# Exploring substitutions in a minibinder for alpha-galactosidase

The target is an alpha-galactosidase from Bacteroidota, possibly a single domain of it.

Target sequence: MGPYGIGMLELCSFGRIQGGGAEATLEPLSEHLYEYKTHMIQNYGAGVQACYRGPRLYDTPQTKEMVTEVIQWYKKYRNILNSDIIHLRRPDARDWDGLMHVNPNLKEKGFAMFYNPTDTVMVRTIQLPLYYSGLTQTARVREQEGKPVTYRLDRNYTIELKVTIPANGYTWYVIEQ

Starting minibinder: DEEELKKIAKEFIEALKSAKSKEESDYISNQASLFLMTQIDDDEILNDDFGNPEVIIKKLAKKYGIKV

This is the structural model for those sequences.
């Protein structure tokens, strides 16, 4: 679209759905499944719509199944994923990066995303600031769909979290009262 | 919320009609499919061929009473 109409980039950034996309160089998608998934998760984990500039969303039933799983994950957590963001560490392609959604009015008070741009698994001890979550004393924190663990907030409303992030991958944490 | 979603859906349908290349049409259909799959509570589209623009157009039009 030219300057007189709605462009494709404007459609990607419309409303609360916005983001970059995976390049068409991921074709065939089934041969780049992990990279394609990670690109979608990076967008949805930031509360923006995934965007792929290639000719198709999936090329095989296996790729369709993966896209479906990502969509179902987003829909499960949509309320917290569409909530305000604080940055935990900005991307520099050298170390982990991450952000946390916060909303004191939801059951999910926080939702933290951690990304590893490197080819090796990464273990980091991360100070997770919970001030904007509305929590004051304790937090129940789970990695993905795992068992919650209770943490005590320090005087700075922070907890210490030991995070393992897969190579070229991600993990996420849910924070509740 | 419903009116906002209807406005967004109409804009996607109009964009699909105005596409001037296969690349532009493919991109618009991908975005419409992702929009539908993530923004509405109806999971039925996940069982369909949601990579097909005709399926997306029909579902958006039926859902919001939009002429296509």
């Amino acid at each position: 679209m030219g300057p007189y109409g709605i462009g494709m980039l404007e459609l990607c950034s419309f409303g609360r759905i916005q983001g970059g996309g995976a390049e068409a160089t991921l074709e065939p998608l089934s041969e780049h499944l992990y990279e394609y998934k990670t690109h979608m998760i990076q967008n949805y984990g930031a509360g923006v719509q995934a965007c792929y500039r290639g000719p198709r969303l999936y090329d095989t039933p296996q790729t369709k199944e993966m896209v479906t799983e990502v969509i179902q994950w987003y829909k499960k957590y949509r309320n917290i994923l569409n909530s305000d963001i604080i940055h935990l560490r900005r991307p520099d392609a050298r170390d982990w990066d991450g952000l946390m959604h916060v909303n004191p009015n939801l059951k999910e008070k926080g939702f933290a995303m951690f990304y590893n741009p490197t080819d090796t698994v990464m273990v980091r001890t991360i100070q997770l600031p919970l001030y904007y979550s509305g929590l004051t004393q304790t937090a129940r924190v789970r990695e993905q769909e795992g068992k919650p663990v209770t943490y005590r907030l320090d005087r700075n409303y922070t907890i210490e979290l030991k995070v393992t992030i897969p190579a070229n991958g991600y993990t996420w944490y849910v924070i509740e009262q | 919320d419903e009116e906002e979603l209807k406005k967004i859906a109409k804009e996607f349908i109009e964009a699909l009609k105005s596409a001037k290349s296969k690349e532009e049409s493919d991109y618009i259909s991908n975005q419409a499919s992702l929009f539908l799959m993530t923004q509405i509570d109806d999971d039925e589209i996940l069982n369909d061929d949601f990579g097909n623009p005709e399926v997306i157009i029909k579902k958006l039009a039926k859902k919001y009473g939009i002429k296509v």

All structures and outcomes here come from model predictions, and none from experiment.

## Mutant 1: positions 30 and 50

With aspartate in place of Asn30 and leucine in place of Phe50, predicted binding is far weaker. In the starting binder, Asn30 on helix 2 hydrogen-bonds to the backbone of target Gly54, while loop residue Phe50 rests against target Leu57, Tyr58, Lys64 and Val67. The mutant has no reliable pose. Aspartate cannot donate a hydrogen bond as asparagine does, but either substitution could be responsible.

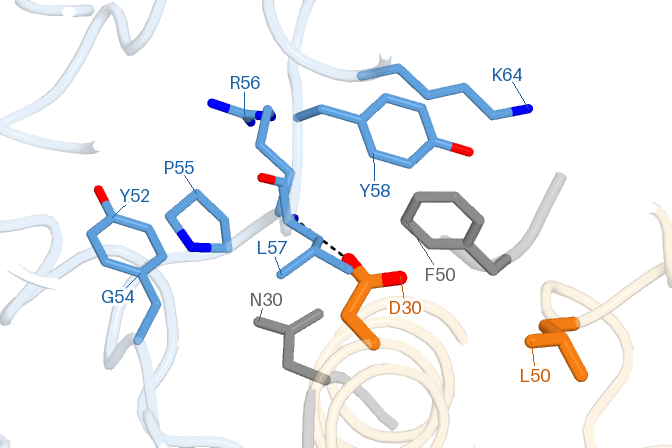
Aspartate at 30 and leucine at 50 near target Gly54, Leu57 and Tyr58, with old side chains gray, new ones orange and target residues blue. These views use one predicted model apiece and draw its polar contacts as dashes; the text goes by what most predictions agree on, which may be fewer bonds.

## Mutant 2: positions 28 and 49

Tryptophan in place of Ile28 and proline in place of Asp49 leave predicted binding about the same. On helix 2, position 28 trades target Met8 for Cys12. The loop proline packs against target Tyr58, where aspartate made a hydrogen bond, and bonds backbone to backbone with Leu57. Gains and losses may cancel as the binder shifts.

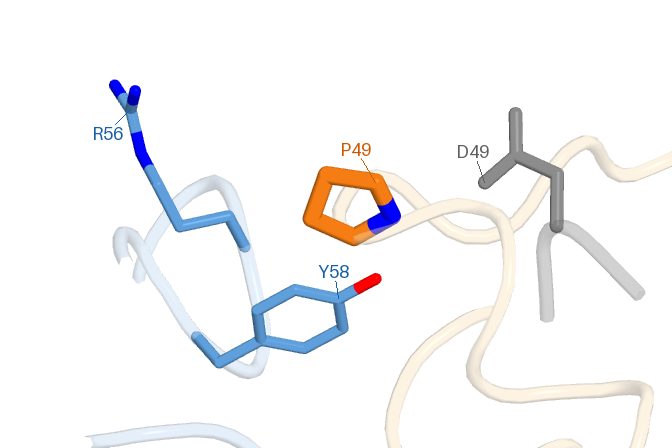
Proline at 49 near target Arg56 and Tyr58, with the old binder overlaid on the new pose.

## Mutant 3: positions 34 and 39

Glutamine in place of Leu34 and aspartate in place of Gln39, both on helix 2, make predicted binding much weaker. Leucine lay against target Gln49, Ala50 and Leu57. Glutamine reaches to Cys51 and Tyr52 instead, and binder Tyr27 and Thr38 lose packing as the pose moves. Position 39 only grazes target Arg78 in either form.

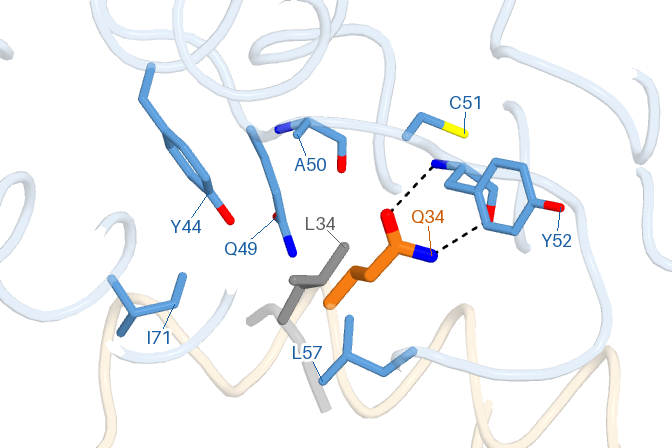
Glutamine at 34 among target Gln49, Cys51, Tyr52 and Leu57.

## Mutant 4: positions 38 and 40

This mutant has arginine in place of Thr38 and glutamine in place of Ile40, and predicted binding drops sharply. No dependable pose emerges. Thr38, on helix 2, nestled against target Tyr44, Ile71 and Tyr74, where a long, charged side chain may not fit. Loop residue Ile40 bonded to target Lys75 through its backbone.

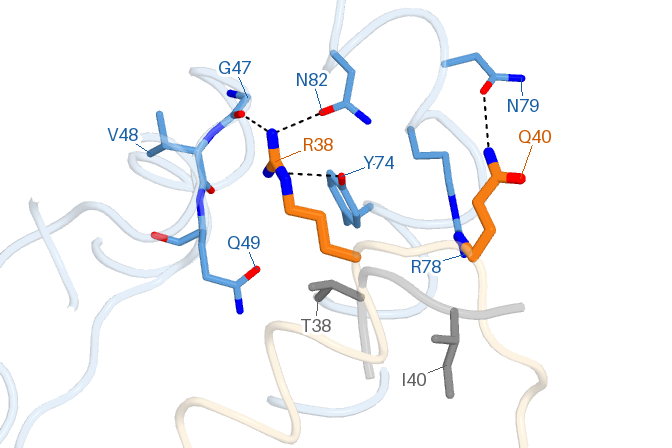
Arginine at 38 and glutamine at 40 near target Gln49, Tyr74 and Arg78.

## Mutant 5: positions 8 and 34

Given leucine in place of Ile8 and asparagine in place of Leu34, the binder has far weaker predicted binding. Position 8, on helix 1, loses target Phe14, and position 34 swaps its packing for a hydrogen bond to the backbone of target Tyr52. Binder Tyr27 and Thr38 again lose packing, so the shifted pose may be the problem.

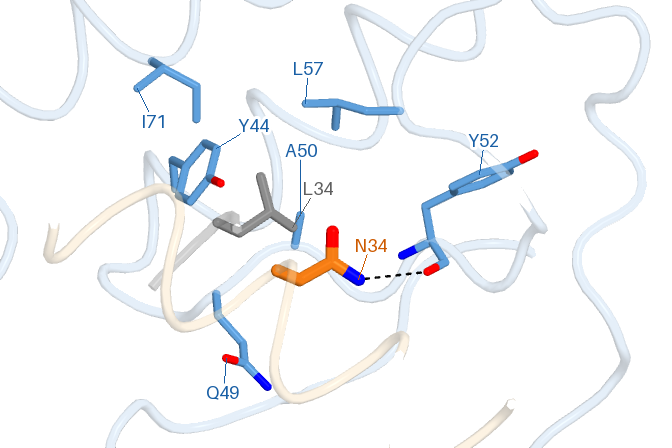
Asparagine at 34 near target Ala50, Tyr52 and Leu57.

## Mutant 6: positions 46 and 49

Predicted binding holds level with phenylalanine in place of Leu46 and arginine in place of Asp49. Position 46, on helix 3, moves from target Thr68 and Gln72 to Leu57, Tyr58 and Lys64. Arginine lies against target Tyr58 and Asp59, again suggesting that the aspartate's hydrogen bond is replaceable.

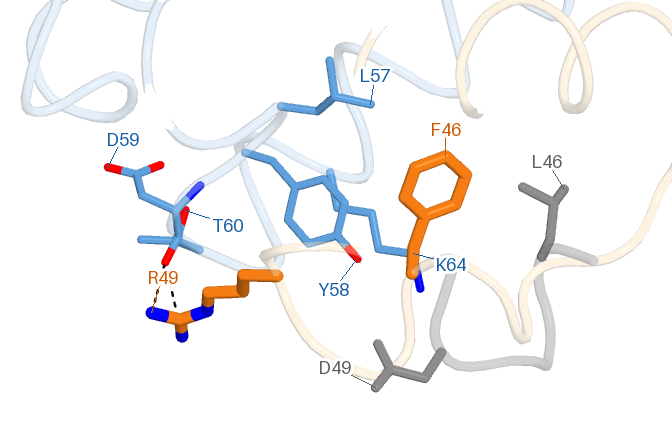
Phenylalanine at 46 and arginine at 49 near target Leu57, Tyr58 and Asp59, with the old binder overlaid on the new pose.

## Mutant 7: positions 30, 37 and 41

Threonine in place of Asn30, aspartate in place of Met37 and tryptophan in place of Asp41 greatly weaken predicted binding. Threonine bonds to the target backbone at Pro55 rather than Gly54. Position 37 on helix 2 gives up hydrophobic packing with target Ile71, and loop position 41 loses its salt bridge to target Arg78. Any of these could contribute.

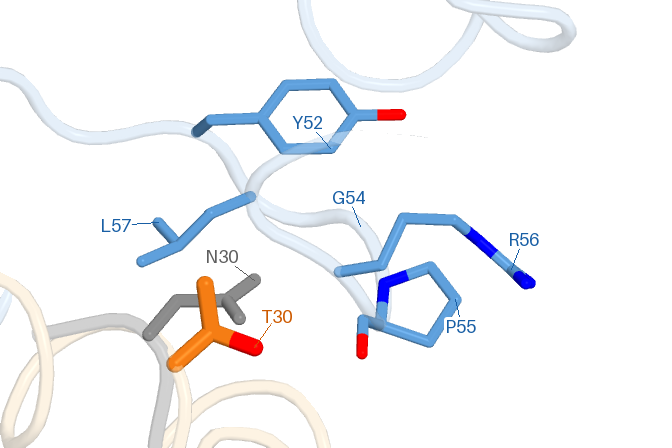
Threonine at 30 beside target Gly54, Pro55 and Leu57.

## Mutant 8: positions 15 and 30

With asparagine in place of Ala15 and glutamate in place of Asn30, predicted binding falls steeply, and the pose is uncertain. Ala15, on helix 1, had no stable target contact. Suspicion therefore falls on glutamate, which brings a charge toward the target's backbone carbonyls.

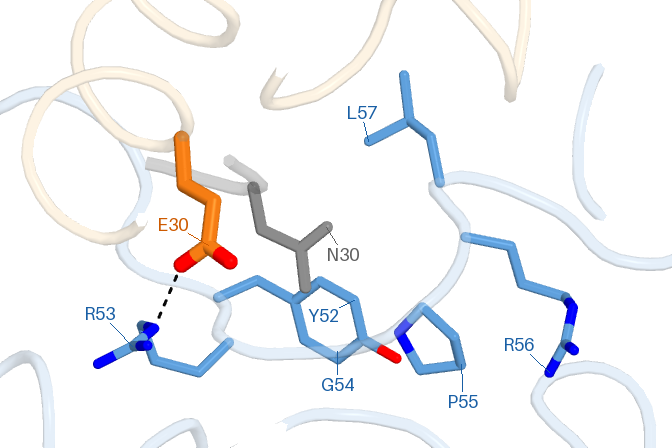
Glutamate at 30 near target Tyr52, Gly54 and Leu57.

## Mutant 9: positions 15 and 30

Phenylalanine in place of Ala15 and leucine in place of Asn30 give much weaker predicted binding, with no trustworthy pose. Leucine approximates asparagine's shape, but its side chain cannot hydrogen-bond. Position 30 seems to need a small amide, although it is never changed alone.

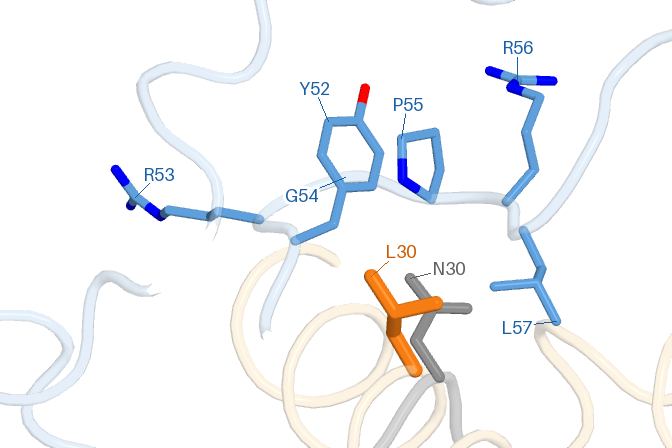
Leucine at 30 near target Tyr52, Gly54 and Leu57.

## Mutant 10: positions 15 and 23

With lysine in place of Ala15 and lysine in place of Glu23, predicted binding is stronger. Neither position, on helices 1 and 2 respectively, touches the target consistently before or after, so direct contacts do not explain it. The pose shifts, with binder Thr38 bonding to target Gln49 and binder Gln39 to target Tyr74. This becomes the parent sequence.

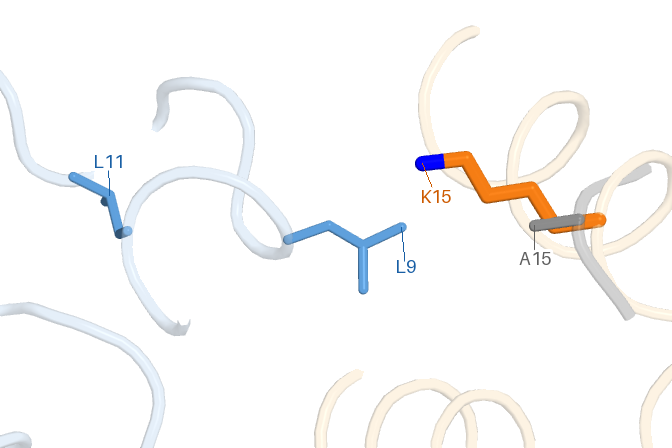
Lysine at 15 near target Leu9 and Leu11.

## Mutant 11: positions 46 and 51

Phenylalanine in place of Leu46 and asparagine in place of Gly51 strengthen predicted binding. Leucine packed against target Thr68, whereas the larger ring also covers Ile71 and Gln72. Loop position 51 makes no lasting contact in either form here. Since phenylalanine brought no gain in mutant 6, its value may depend on context. Both substitutions join the parent sequence.

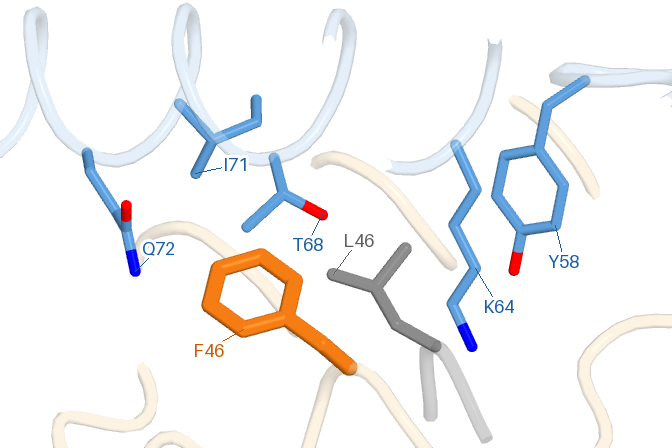
Phenylalanine at 46 beside target Thr68, Ile71 and Gln72.

## Mutant 12: positions 4 and 26

Predicted binding is weaker with serine in place of Glu4 and glutamate in place of Asp26. Position 4, on helix 1, loses a faint touch with target Tyr4 and Gly5, while position 26, on helix 2, still brushes target Pro55. These marginal contacts offer no clear explanation.

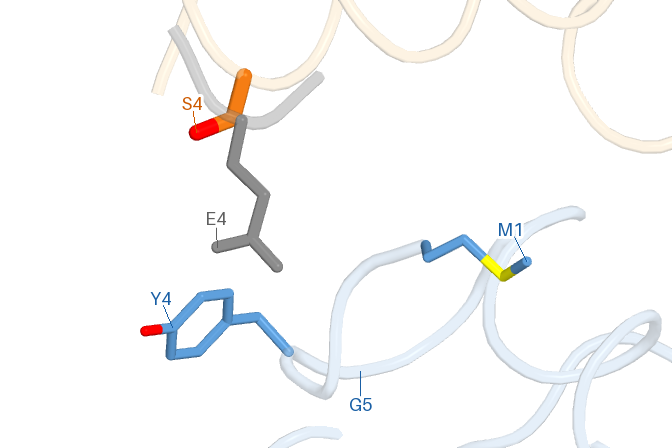
Serine at 4 near target Met1, Tyr4 and Gly5.

## Mutant 13: positions 15, 34 and 46

Methionine in place of Lys15, serine in place of Leu34 and tyrosine in place of Phe46 barely alter predicted binding. Methionine has no persistent contact, serine hydrogen-bonds to target Gln49, and tyrosine does so to target Gln72. These polar contacts may offset the lost packing.

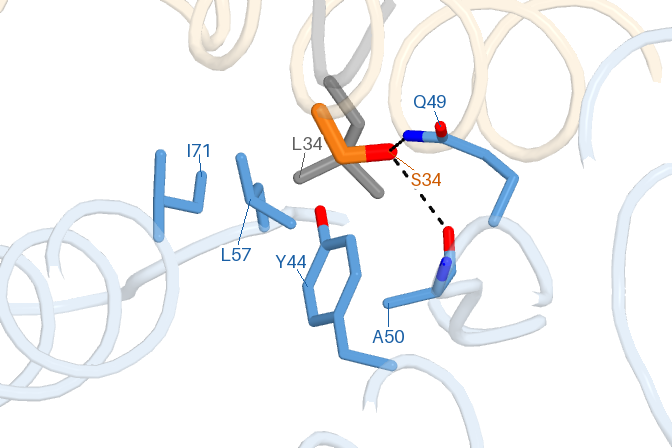
Serine at 34 near target Gln49, Ala50 and Leu57.

## Mutant 14: positions 7 and 34

With arginine in place of Lys7 and asparagine in place of Leu34, predicted binding is essentially unchanged. Arginine gives helix 1 a new salt bridge to target Glu10, and asparagine bonds to target Tyr44 and the Ala50 backbone. The contrast with mutant 5 suggests that the cost of a polar residue at 34 depends on the accompanying substitutions.

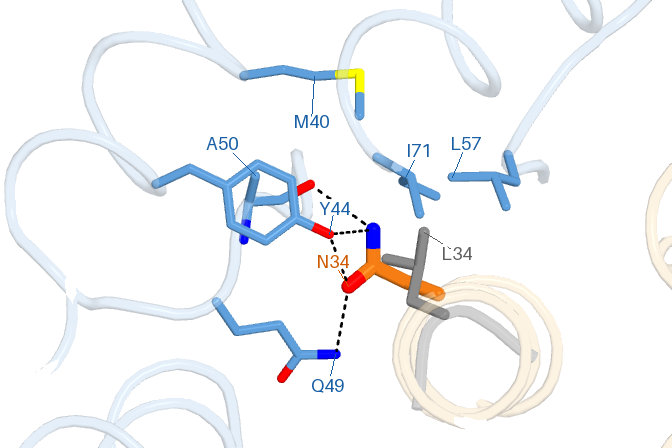
Asparagine at 34 beside target Tyr44 and Ala50.

## Mutant 15: positions 48, 50 and 56

Lysine in place of Asp48, leucine in place of Phe50 and valine in place of Ile56 yield stronger predicted binding. Loop positions 48 and 50, scarcely engaged in the parent sequence, now bond through their backbones to target Lys64 and Tyr58. Position 56, on helix 4, remains out of contact.

Binder Asn30 adds bonds to the target backbone at Tyr52 and Leu57, though binder Phe46 leaves target Ile71 and Gln72. Leucine's acceptability here hints that aspartate caused the drop in mutant 1. All three substitutions enter the parent sequence.

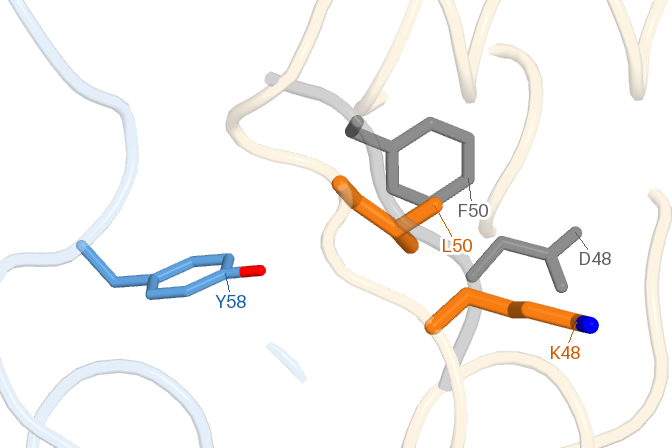
Lysine at 48 and leucine at 50 near target Tyr58.

## Mutant 16: positions 31 and 40

Asparagine in place of Gln31 and glutamate in place of Ile40 weaken predicted binding. On helix 2, Gln31 bonded to target Gln49 and the Ala50 backbone. Asparagine, perhaps too short, merely rests against Cys51. Position 40 keeps its backbone bond to target Lys75.

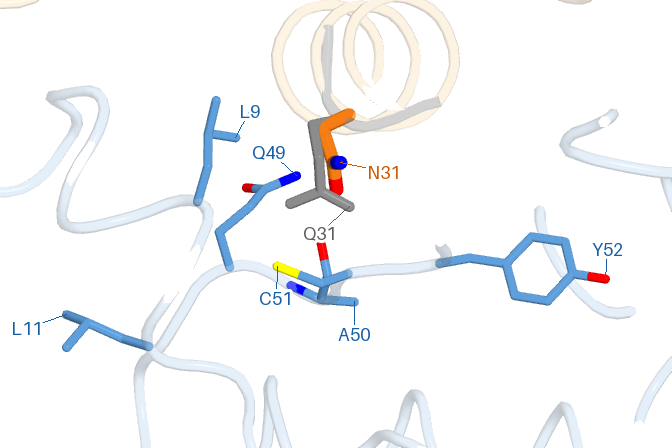
Asparagine at 31 near target Gln49, Ala50 and Cys51.

## Mutant 17: positions 31, 40 and 51

Predicted binding is far weaker with glycine in place of Gln31, lysine in place of Ile40 and histidine in place of Asn51. All three positions lose hydrogen bonds, including those that Asn51 makes in the parent sequence to the backbone of target Leu57 and Tyr58. Glycine may also destabilize helix 2.

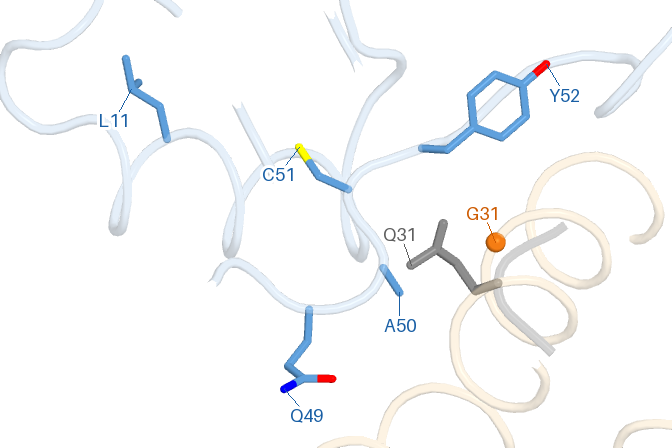
Glycine at 31 near target Gln49, Ala50 and Tyr52.

## Mutant 18: positions 35 and 46

Methionine in place of Phe35 and glutamine in place of Phe46 make little difference to predicted binding. Position 35, on helix 2, exchanges packing with target Tyr4 for a bond from its backbone to Gln49. Position 46 retains its backbone bond to target Lys64, so its ring appears dispensable in this pose.

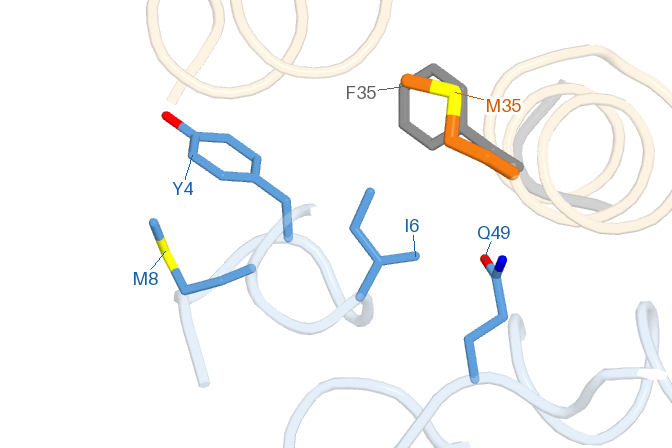
Methionine at 35 near target Tyr4 and Gln49.

## What this target wants from a binder

Mutant 15 is the best design overall, with a confidently modelled interface and far stronger predicted binding than the start. It carries Lys15, Lys23, Phe46, Lys48, Leu50, Asn51 and Val56.

Final sequence: DEEELKKIAKEFIEKLKSAKSKKESDYISNQASLFLMTQIDDDEIFNKDLNNPEVVIKKLAKKYGIKV

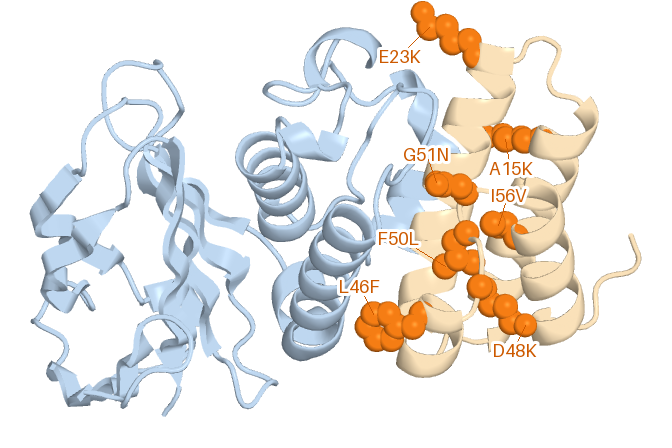
The final complex, with the target pale blue, the binder pale orange and side chains that differ from the start as orange spheres.

Because substitutions always come in groups, preferences at single positions are inferences. The predictions favor keeping the binder's helix 2 against the target loop from Gln49 to Tyr58, with the amides of Asn30 and Gln31 bonding to the target backbone and Tyr27 packed against Cys51 and Arg53. Binder Leu34, Met37 and Thr38 supply hydrophobic or compact side chains around target Ile71, although small polar residues at 34 are sometimes tolerated.

Farther along, the favored binder bonds through its backbone to target Lys75 from position 40, Lys64 from 45, 46 and 48, and Tyr58 from 50, and position 46 accepts varied side chains. Binder Asp42 provides an acid for target Lys75, and Asn51 another amide for the target backbone.

The predictions argue against replacing Asn30, shortening Gln31, or putting charge at binder positions 37 and 38.